Nanobody design against a phage integrase domain

The starting design is a nanobody of 125 residues, modelled with all three of its CDR loops against a mostly helical face of the target, the N-terminal SAM-like domain of a phage integrase from Geodermatophilus.

Starting design: QVQLVESGGGVVQPGRSLRLSCAASGSISSIIIMGWYRQAPGKQRELVASIFTRLGGTNYADSVKGRFTISRDNSKNTMYLQMNSLKPEDTAVYYCYAVAARSGSYDYGDFYQYWGQGTQVTVSS

Target: MTVAAWSEQWLAAQTGIKPSTRYRYGSLLRTHVLPLWGRYRLADVTHAEVAAWVASLRSKASAPSTVRQAHRVFSLLLELAVRDGRIPAIRPPAFPCRG

A model of the two together, with the target as the first chain:
């Protein structure tokens, strides 16, 4: 299963959020997450590559809060993938939120 | 610890092709992402393409998708940007870019960013 396919299922599973939040999550995924990660198989995602990706977002003219939000959305979808048994629980810990 | 040297820029007519190269040296095993940015006069630097070194996942700006291809050779020390169907809008200084881990750490503050000096690409009739 690809990150793109999983992100659609993840977004649909967000049943308790406001419509504006759902739109914001979709925008972050489309703009910042899926261009790079969308064709990756979910099991091929590594902590090191996610961390390097976050560092690369800081080199763009993106606002620091946008970087944090994009990383958080990606981390949330990966955490659900672990809980649903789609990737091993032994992969690296939840991706850190450091600023 | 990482040096990046671009080459392959030049002046070409619209519709023609160029191939940019970026030679990496130093602590190249620590590089996780490589890519290309470009900057036209009076504009901000923008991402053109990037590639992950482990599995080769790629990303492209919409303006170049289908025309440009990023790749690495089997030795993993040189990255290329094949630029086909060039347009005047592609005129810019192209910079090679890399993200490398410090000392094998994977925390966010443990990455270095490296830039080449740039190579000029001019698309003009």
């Amino acid at each position: 299963m690809t990150v793109a396919a999983w992100s659609e299922q993840w977004l649909a599973a967000q049943t308790g959020i406001k419509p504006s939040t759902r739109y914001r999550y979709g925008s972050l995924l489309r703009t910042h997450v899926l261009p790079l990660w969308g064709r990756y198989r979910l099991a091929d995602v590594t902590h090191a590559e996610v961390a390097a990706w976050v560092a690369s977002l800081r080199s763009k003219a993106s606002a620091p809060s946008t970087v944090r939000q994009a990383h958080r959305v990606f981390s949330l979808l990966l955490e659900l993938a672990v809980r649903d048994g789609r990737i091993p629980a032994i992969r690296p810990p939840a991706f850190p939120c450091r600023g | 610890q990482v040096q990046l040297v671009e080459s392959g820029g030049g002046v070409v007519q619209p519709g023609r092709s160029l191939r940019l190269s970026c030679a990496a040296s130093g602590s190249i095993s620590s590089i996780i992402i490589m890519g290309w940015y470009r900057q036209a006069p009076g504009k901000q630097r923008e991402l053109v393409a990037s590639i992950f070194t482990r599995l080769g996942g790629t990303n492209y700006a919409d303006s170049v998708k289908g025309r440009f291809t990023i790749s690495r050779d089997n030795s993993k020390n040189t990255m290329y940007l094949q630029m086909n169907s060039l347009k005047p809008e592609d005129t810019a200084v192209y910079y090679c870019y890399a993200v490398a881990a410090r000392s094998g750490s994977y925390d966010y503050g443990d990455f270095y960013q490296y830039w080449g000096q740039g190579t000029q690409v001019t698309v003009s009739s």

The structures and binding changes are all computed predictions, not measurements. Numbering runs sequentially along each chain rather than by an antibody scheme.

The binder's CDR1 rests on target Ala48, Glu49 and Ala52. CDR2 covers target Leu36, Trp37 and Tyr40 and reaches the acidic Asp44 and Glu49. CDR3 follows the target helix from His47 to Ser56 and extends to His71, while the framework meets target Ser59 and Lys60. Each design is made from the current lead, the best so far, which at first is this one.

1. Binder Gln113, in CDR3, hydrogen-bonds to the backbone of target Ala55. Can you tell me whether Gln113Asn improves predicted affinity? Result: No, predicted affinity is about steady, and the current lead stays. The shorter amide only grazes target Ala55 and Ser59, while binder Ile33 gains contact with target Trp53. The lost hydrogen bond seems to be worth little.

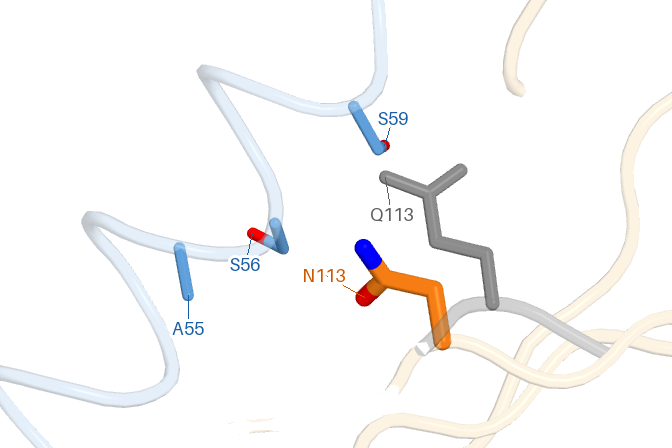
Gln113Asn beside target Ala55, Ser56 and Ser59, with the old side chain gray, the new one orange and target residues blue. Here and below, any dashes link polar atoms that lie close in one sampled model; the text counts only contacts that most of the models share.

2. Binder Asn59 in CDR2 touches target Leu36, and binder Val99 in CDR3 meets target Ala52 and Ser56. Do Asn59Met and Val99His together bring about stronger predicted binding? Result: No, predicted binding weakens, and neither is kept. The variant cannot be placed reliably on the target. Histidine may crowd the helix, but either mutation could be responsible.

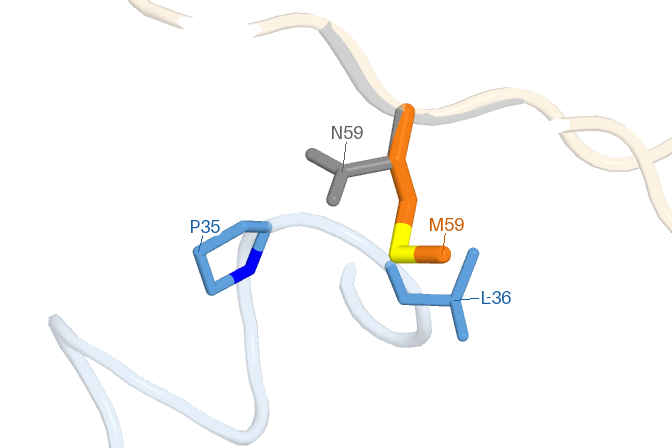
Asn59Met, laid onto the earlier design's pose, with target Pro35 and Leu36.

3. Binder Ile33 in CDR1 rests on target Ala52, and binder Thr58 in CDR2 brushes target Pro35 and Leu36. Compare a design carrying Ile33Leu and Thr58Leu with the current lead: which is predicted to bind more tightly? Result: The current lead is, so it stays. The variant's position is uncertain. Leucine branches differently from isoleucine and lacks threonine's hydroxyl, but we cannot tell which difference matters.

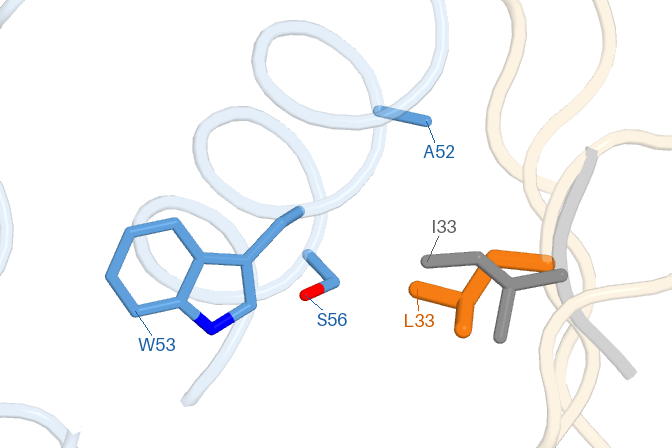
Ile33Leu with target Ala52, Trp53 and Ser56.

4. Binder Ile32, in CDR1, lies against target Ala48, Glu49 and Ala52. Would you say Ile32Tyr improves predicted affinity? Result: Yes, predicted affinity improves greatly, and this becomes the current lead. Tyrosine touches the same residues, and its broad ring probably covers the flat surface left by the small alanines more fully. Elsewhere, binder Ile33 gains packing with target Trp53, binder Tyr37 settles against target Ser59, and the backbone of binder Gly57 hydrogen-bonds to target Tyr40.

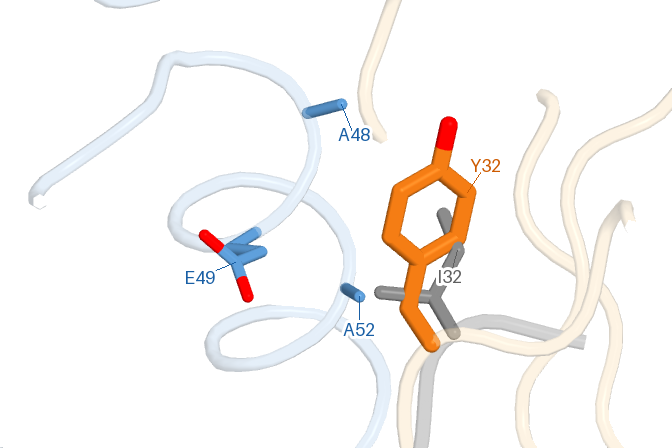
Ile32Tyr with target Ala48, Glu49 and Ala52.

5. Binder Phe111, in CDR3, now covers target Ala48, Ala51 and Ala52. Does Phe111Tyr bring about stronger predicted binding than the current lead's? Result: No, predicted binding weakens, so phenylalanine stays. Tyrosine keeps contact with target Ala51 and Ala52 and hydrogen-bonds to the backbone of Ala48. Target Ser59 also trades its hydrogen bond with binder Gln113 for one with binder Tyr37. Perhaps the new hydroxyl's bond does not repay the cost of shedding water.

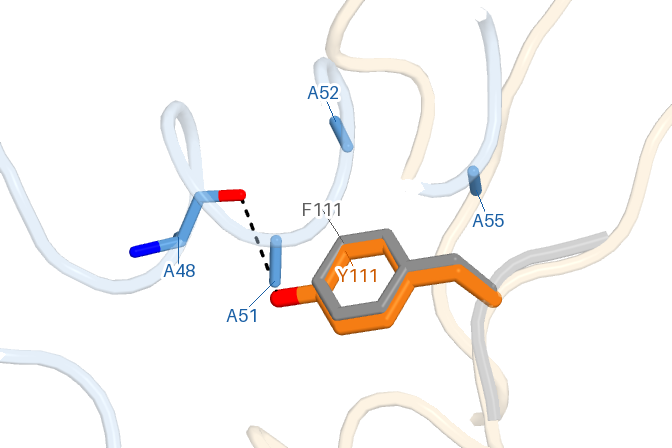
Phe111Tyr with target Ala48, Ala51, Ala52 and Ala55.

6. Binder Leu55, in CDR2, leans on target Tyr40 and Asp44. Compare Leu55Lys with the current lead: which is expected to bind more tightly? Result: The current lead, by a wide margin, and it stays. Lysine touches target Asp44 but leaves Tyr40. Next door, binder Arg54 loses its hydrogen bond to the target's Asp44 backbone, along with its packing and salt bridge with target Glu49. A second positive charge may unsettle the arginine.

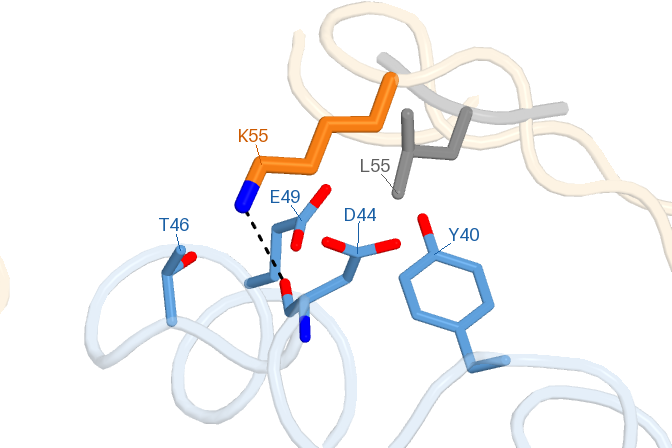
Leu55Lys with target Tyr40, Asp44, Thr46 and Glu49.

7. In CDR2, binder Phe52 nestles among target Leu36, Trp37, Tyr40 and Glu49, and binder Arg54 holds target Asp44 and Glu49. Can you tell me whether Phe52Glu with Arg54Tyr improves predicted affinity? Result: No, predicted affinity drops sharply, and both are discarded. No dependable binding geometry emerges. The pair puts an acid at a largely hydrophobic patch and removes the positive partner of target Glu49; either could be costly.

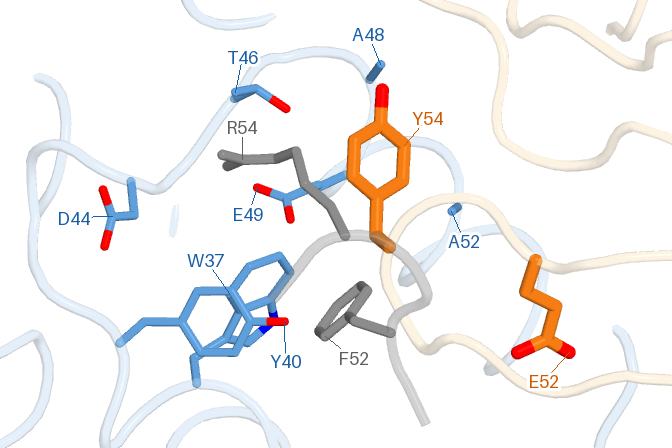
Phe52Glu and Arg54Tyr with target residues including Trp37, Tyr40, Asp44 and Glu49.

8. Binder Arg54 forms a salt bridge with target Glu49, while binder Leu55 touches target Tyr40 and Asp44. Do Arg54Glu and Leu55Ile bring about stronger predicted binding? Result: No, predicted binding weakens greatly, and the current lead stands. The variant's contacts cannot be trusted. Repulsion between the new glutamate and the target's acids is plausible, though the isoleucine may contribute too.

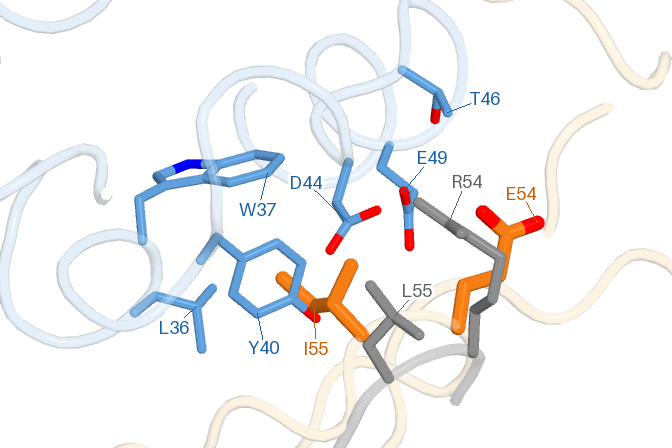
Arg54Glu and Leu55Ile, laid onto the earlier design's pose, with target residues including Tyr40, Asp44 and Glu49.

9. Binder Arg54 engages the target's acidic pair, and binder Phe111 covers target Ala48, Ala51 and Ala52. Set Arg54Ser plus Phe111Pro beside the current lead: which is predicted to bind more tightly? Result: The current lead, by far, so neither is kept. Where the variant sits is unclear. Serine gives up the charge, while proline removes an aromatic ring and constrains CDR3, so both are suspects.

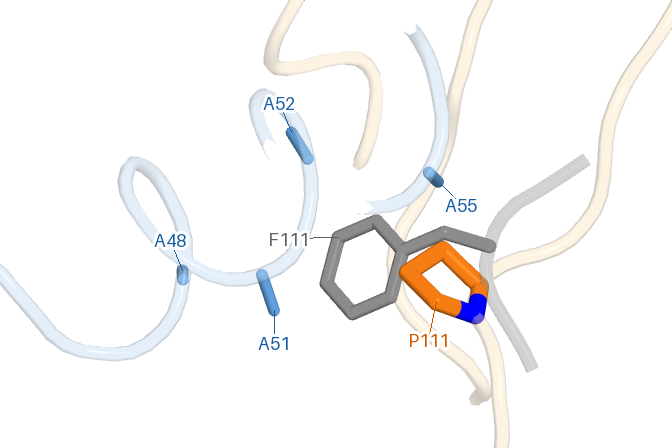
Phe111Pro with target Ala48, Ala51, Ala52 and Ala55.

10. In the current lead, binder Gln113 hydrogen-bonds to target Ser59 and the backbone of target Ala55. Would you tell me whether Gln113Ala improves predicted affinity? Result: Yes, predicted affinity improves, and Ala113 joins Tyr32 in the current lead. Alanine gives up both bonds and only skims target Ser59, while binder Tyr37 gains contact with target Lys60. A small side chain may let the nearby framework settle better than glutamine or asparagine does.

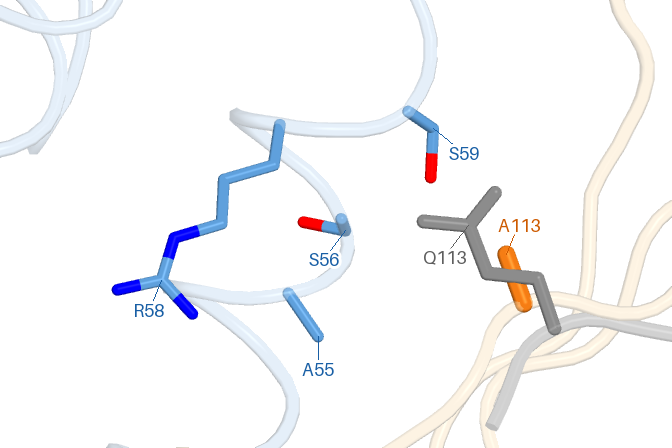
Gln113Ala with target Ala55, Ser56, Arg58 and Ser59.

11. Binder Leu55 still rests on target Tyr40 and Asp44. With binder Ala113 in place, does Leu55Lys bring about stronger predicted binding? Result: No, predicted binding weakens, and leucine stays. Lysine now makes a salt bridge with target Asp44, but binder Arg54 loses its hydrogen bond there and its salt bridge with target Glu49. Binder Tyr32 also leaves target Ala52. The new ion pair apparently fails to replace what is lost.

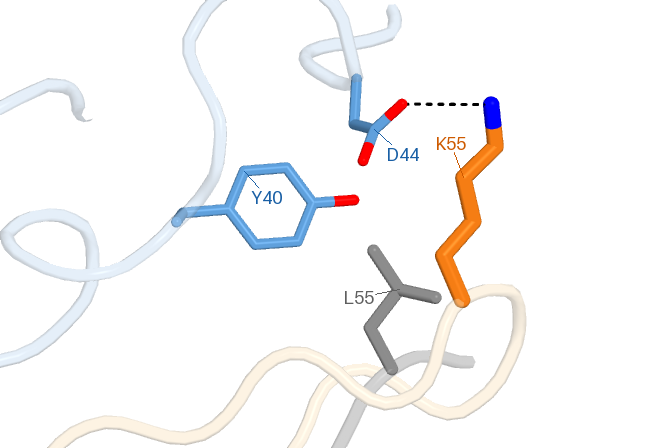
Leu55Lys with target Tyr40 and Asp44.

12. In CDR3, binder Tyr97 scarcely reaches target Ser56, and binder Gly109 has no consistent partner on the target. Compare Tyr97Gln plus Gly109Asp with the current lead: which is predicted to bind more tightly? Result: The double variant is, and it becomes the current lead. Binder Gln97 hydrogen-bonds to target Ser59, and binder Asp109 makes glancing contact with target Arg98. The bond, a loose attraction between opposite charges or a less flexible loop could each help, so neither mutation alone gets the credit.

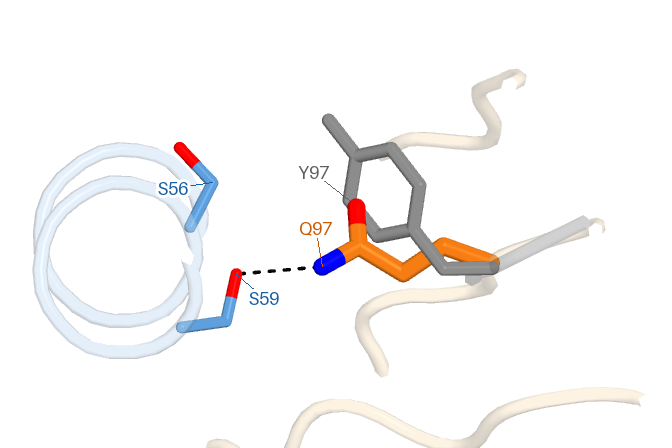
Tyr97Gln with target Ser56 and Ser59.

13. Binder Ile33 now fits against target Ala52 and Trp53. Can you say whether Ile33Val improves predicted affinity? Result: No, predicted affinity drops steeply, and isoleucine stays. Valine, one carbon smaller, keeps target Ala52 but misses Trp53. Binder Tyr37 loses target Lys60, and the backbone of binder Phe111 loses a hydrogen bond to target Arg58. Reaching the tryptophan may help seat the wider interface.

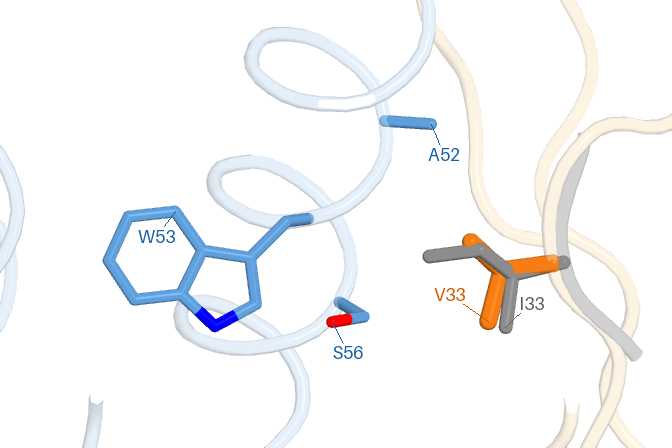
Ile33Val with target Ala52, Trp53 and Ser56.

14. Take the same binder Ile33, against target Ala52 and Trp53. Does Ile33Lys bring about stronger predicted binding? Result: No, predicted binding is far weaker, and the mutation is dropped. Lysine touches target Leu36, Ala52 and Ser56, but not Trp53. CDR2 picks up contacts with target Tyr40 and Glu49, yet binder Arg54 loses its hydrogen bond and salt bridge, and binder Tyr32 loses target Ala52. A long, charged chain probably fits this nonpolar spot poorly.

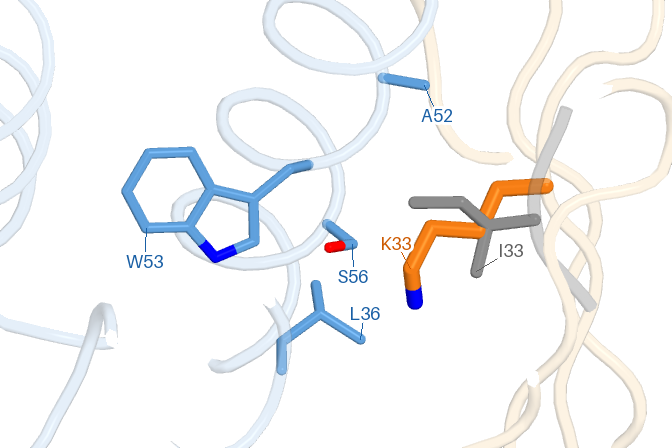
Ile33Lys with target Leu36, Ala52, Trp53 and Ser56.

15. Binder Phe52 contacts target Leu36, Trp37, Tyr40 and Glu49. Between Phe52Ala and the current lead, which is expected to bind more tightly? Result: The current lead is, and it stays. Alanine only brushes target Leu36 and Tyr40, probably leaving the hydrophobic patch unfilled. The framework gains contacts with target Ser56, Ser59 and Ala61, while binder Phe111 loses its backbone bond to target Arg58, which suggests that the nanobody shifts.

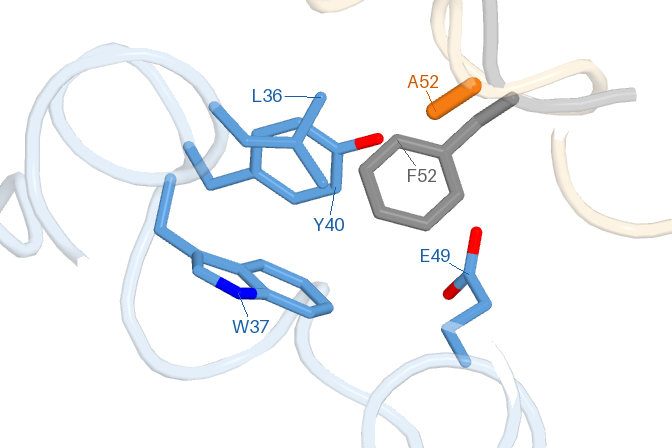
Phe52Ala with target Leu36, Trp37, Tyr40 and Glu49.

16. Binder Phe111 covers target Ala48, Ala51 and Ala52, and its backbone bonds to target Arg58. With Gln97, Asp109 and Ala113 in the binder, would you say Phe111Tyr improves predicted affinity? Result: No, predicted affinity is roughly steady, and phenylalanine stays. Tyrosine lies on the same alanines, without the hydrogen bond to target Ala48 seen in design 5. The hydroxyl's cost seems to depend on its surroundings, but it helps in neither setting.

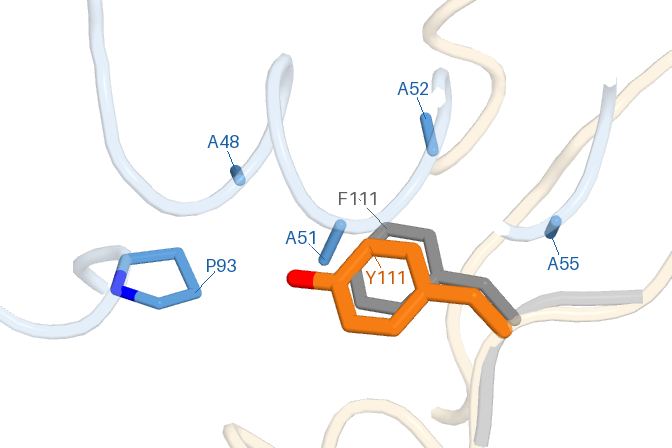
Phe111Tyr with target Ala48, Ala51, Ala52, Ala55 and Pro93.

17. Binder Tyr108, in CDR3, spans target His47, Val50, Ala51, Val54 and His71, hydrogen-bonding to His71, while binder Phe111 covers the nearby target alanines. Do Tyr108Ile and Phe111Thr bring about stronger predicted binding? Result: No, predicted binding weakens, and neither is kept. Isoleucine retains only target Ala51 and Val54, and threonine only Ala51. Binder Tyr106 loses its backbone bond to target His47, and binder Tyr37 moves from target Lys60 to Ser59. Reduced coverage of the helix is the likely cause, though we cannot divide it between the mutations.

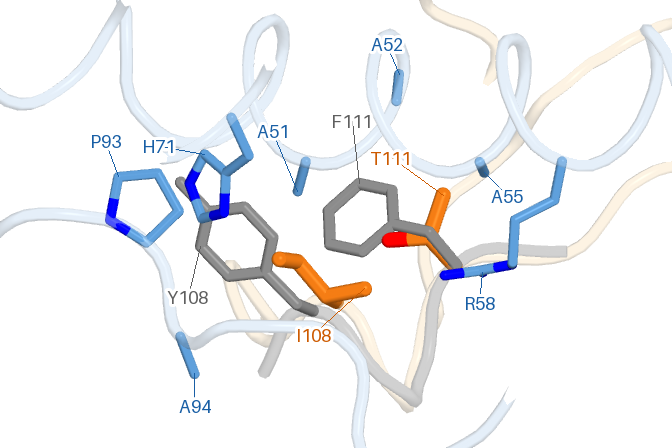
Tyr108Ile and Phe111Thr with target residues including Ala51, Ala52, Arg58 and His71.

The best design overall is design 12, which carries Ile32Tyr, Tyr97Gln, Gly109Asp and Gln113Ala. Its interface is modelled with confidence, and it is predicted to bind far better than the starting design.

Final design: QVQLVESGGGVVQPGRSLRLSCAASGSISSIYIMGWYRQAPGKQRELVASIFTRLGGTNYADSVKGRFTISRDNSKNTMYLQMNSLKPEDTAVYYCQAVAARSGSYDYDDFYAYWGQGTQVTVSS

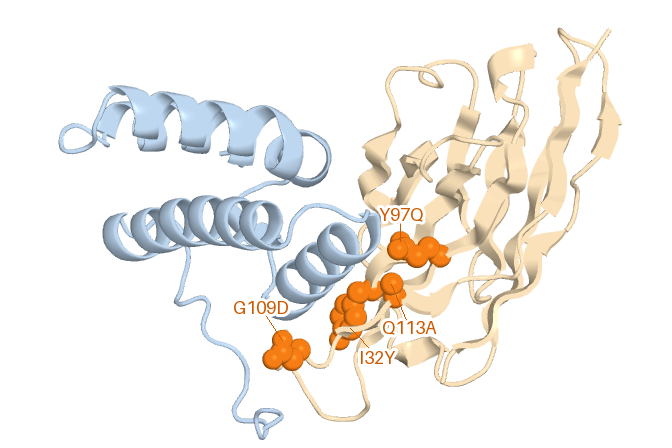
The final complex, with the target pale blue, the binder pale orange and the side chains that differ from the start as orange spheres.

So what does this target want from a binder? The predictions favor aromatic rings over its alanine-rich helix: tyrosine at binder position 32 and, on less direct evidence, tyrosine at 108 and phenylalanine at 111. They favor isoleucine at binder position 33 to reach target Trp53, and phenylalanine at binder position 52 to fill the patch of target Leu36, Trp37 and Tyr40. Against target Asp44 and Glu49, they favor binder Arg54 with nonpolar Leu55 beside it, although the arginine is only ever replaced alongside another mutation. Near target Ser59, they prefer a small alanine at binder position 113, and binder Gln97 and Asp109 are supported as a pair.

The predictions argue against valine at binder position 33, lysine at 33 or 55, and stripping away the rings that cover the target. Judge a new hydrogen bond or salt bridge by the contacts lost with it, because here such a bond can accompany weaker predicted binding.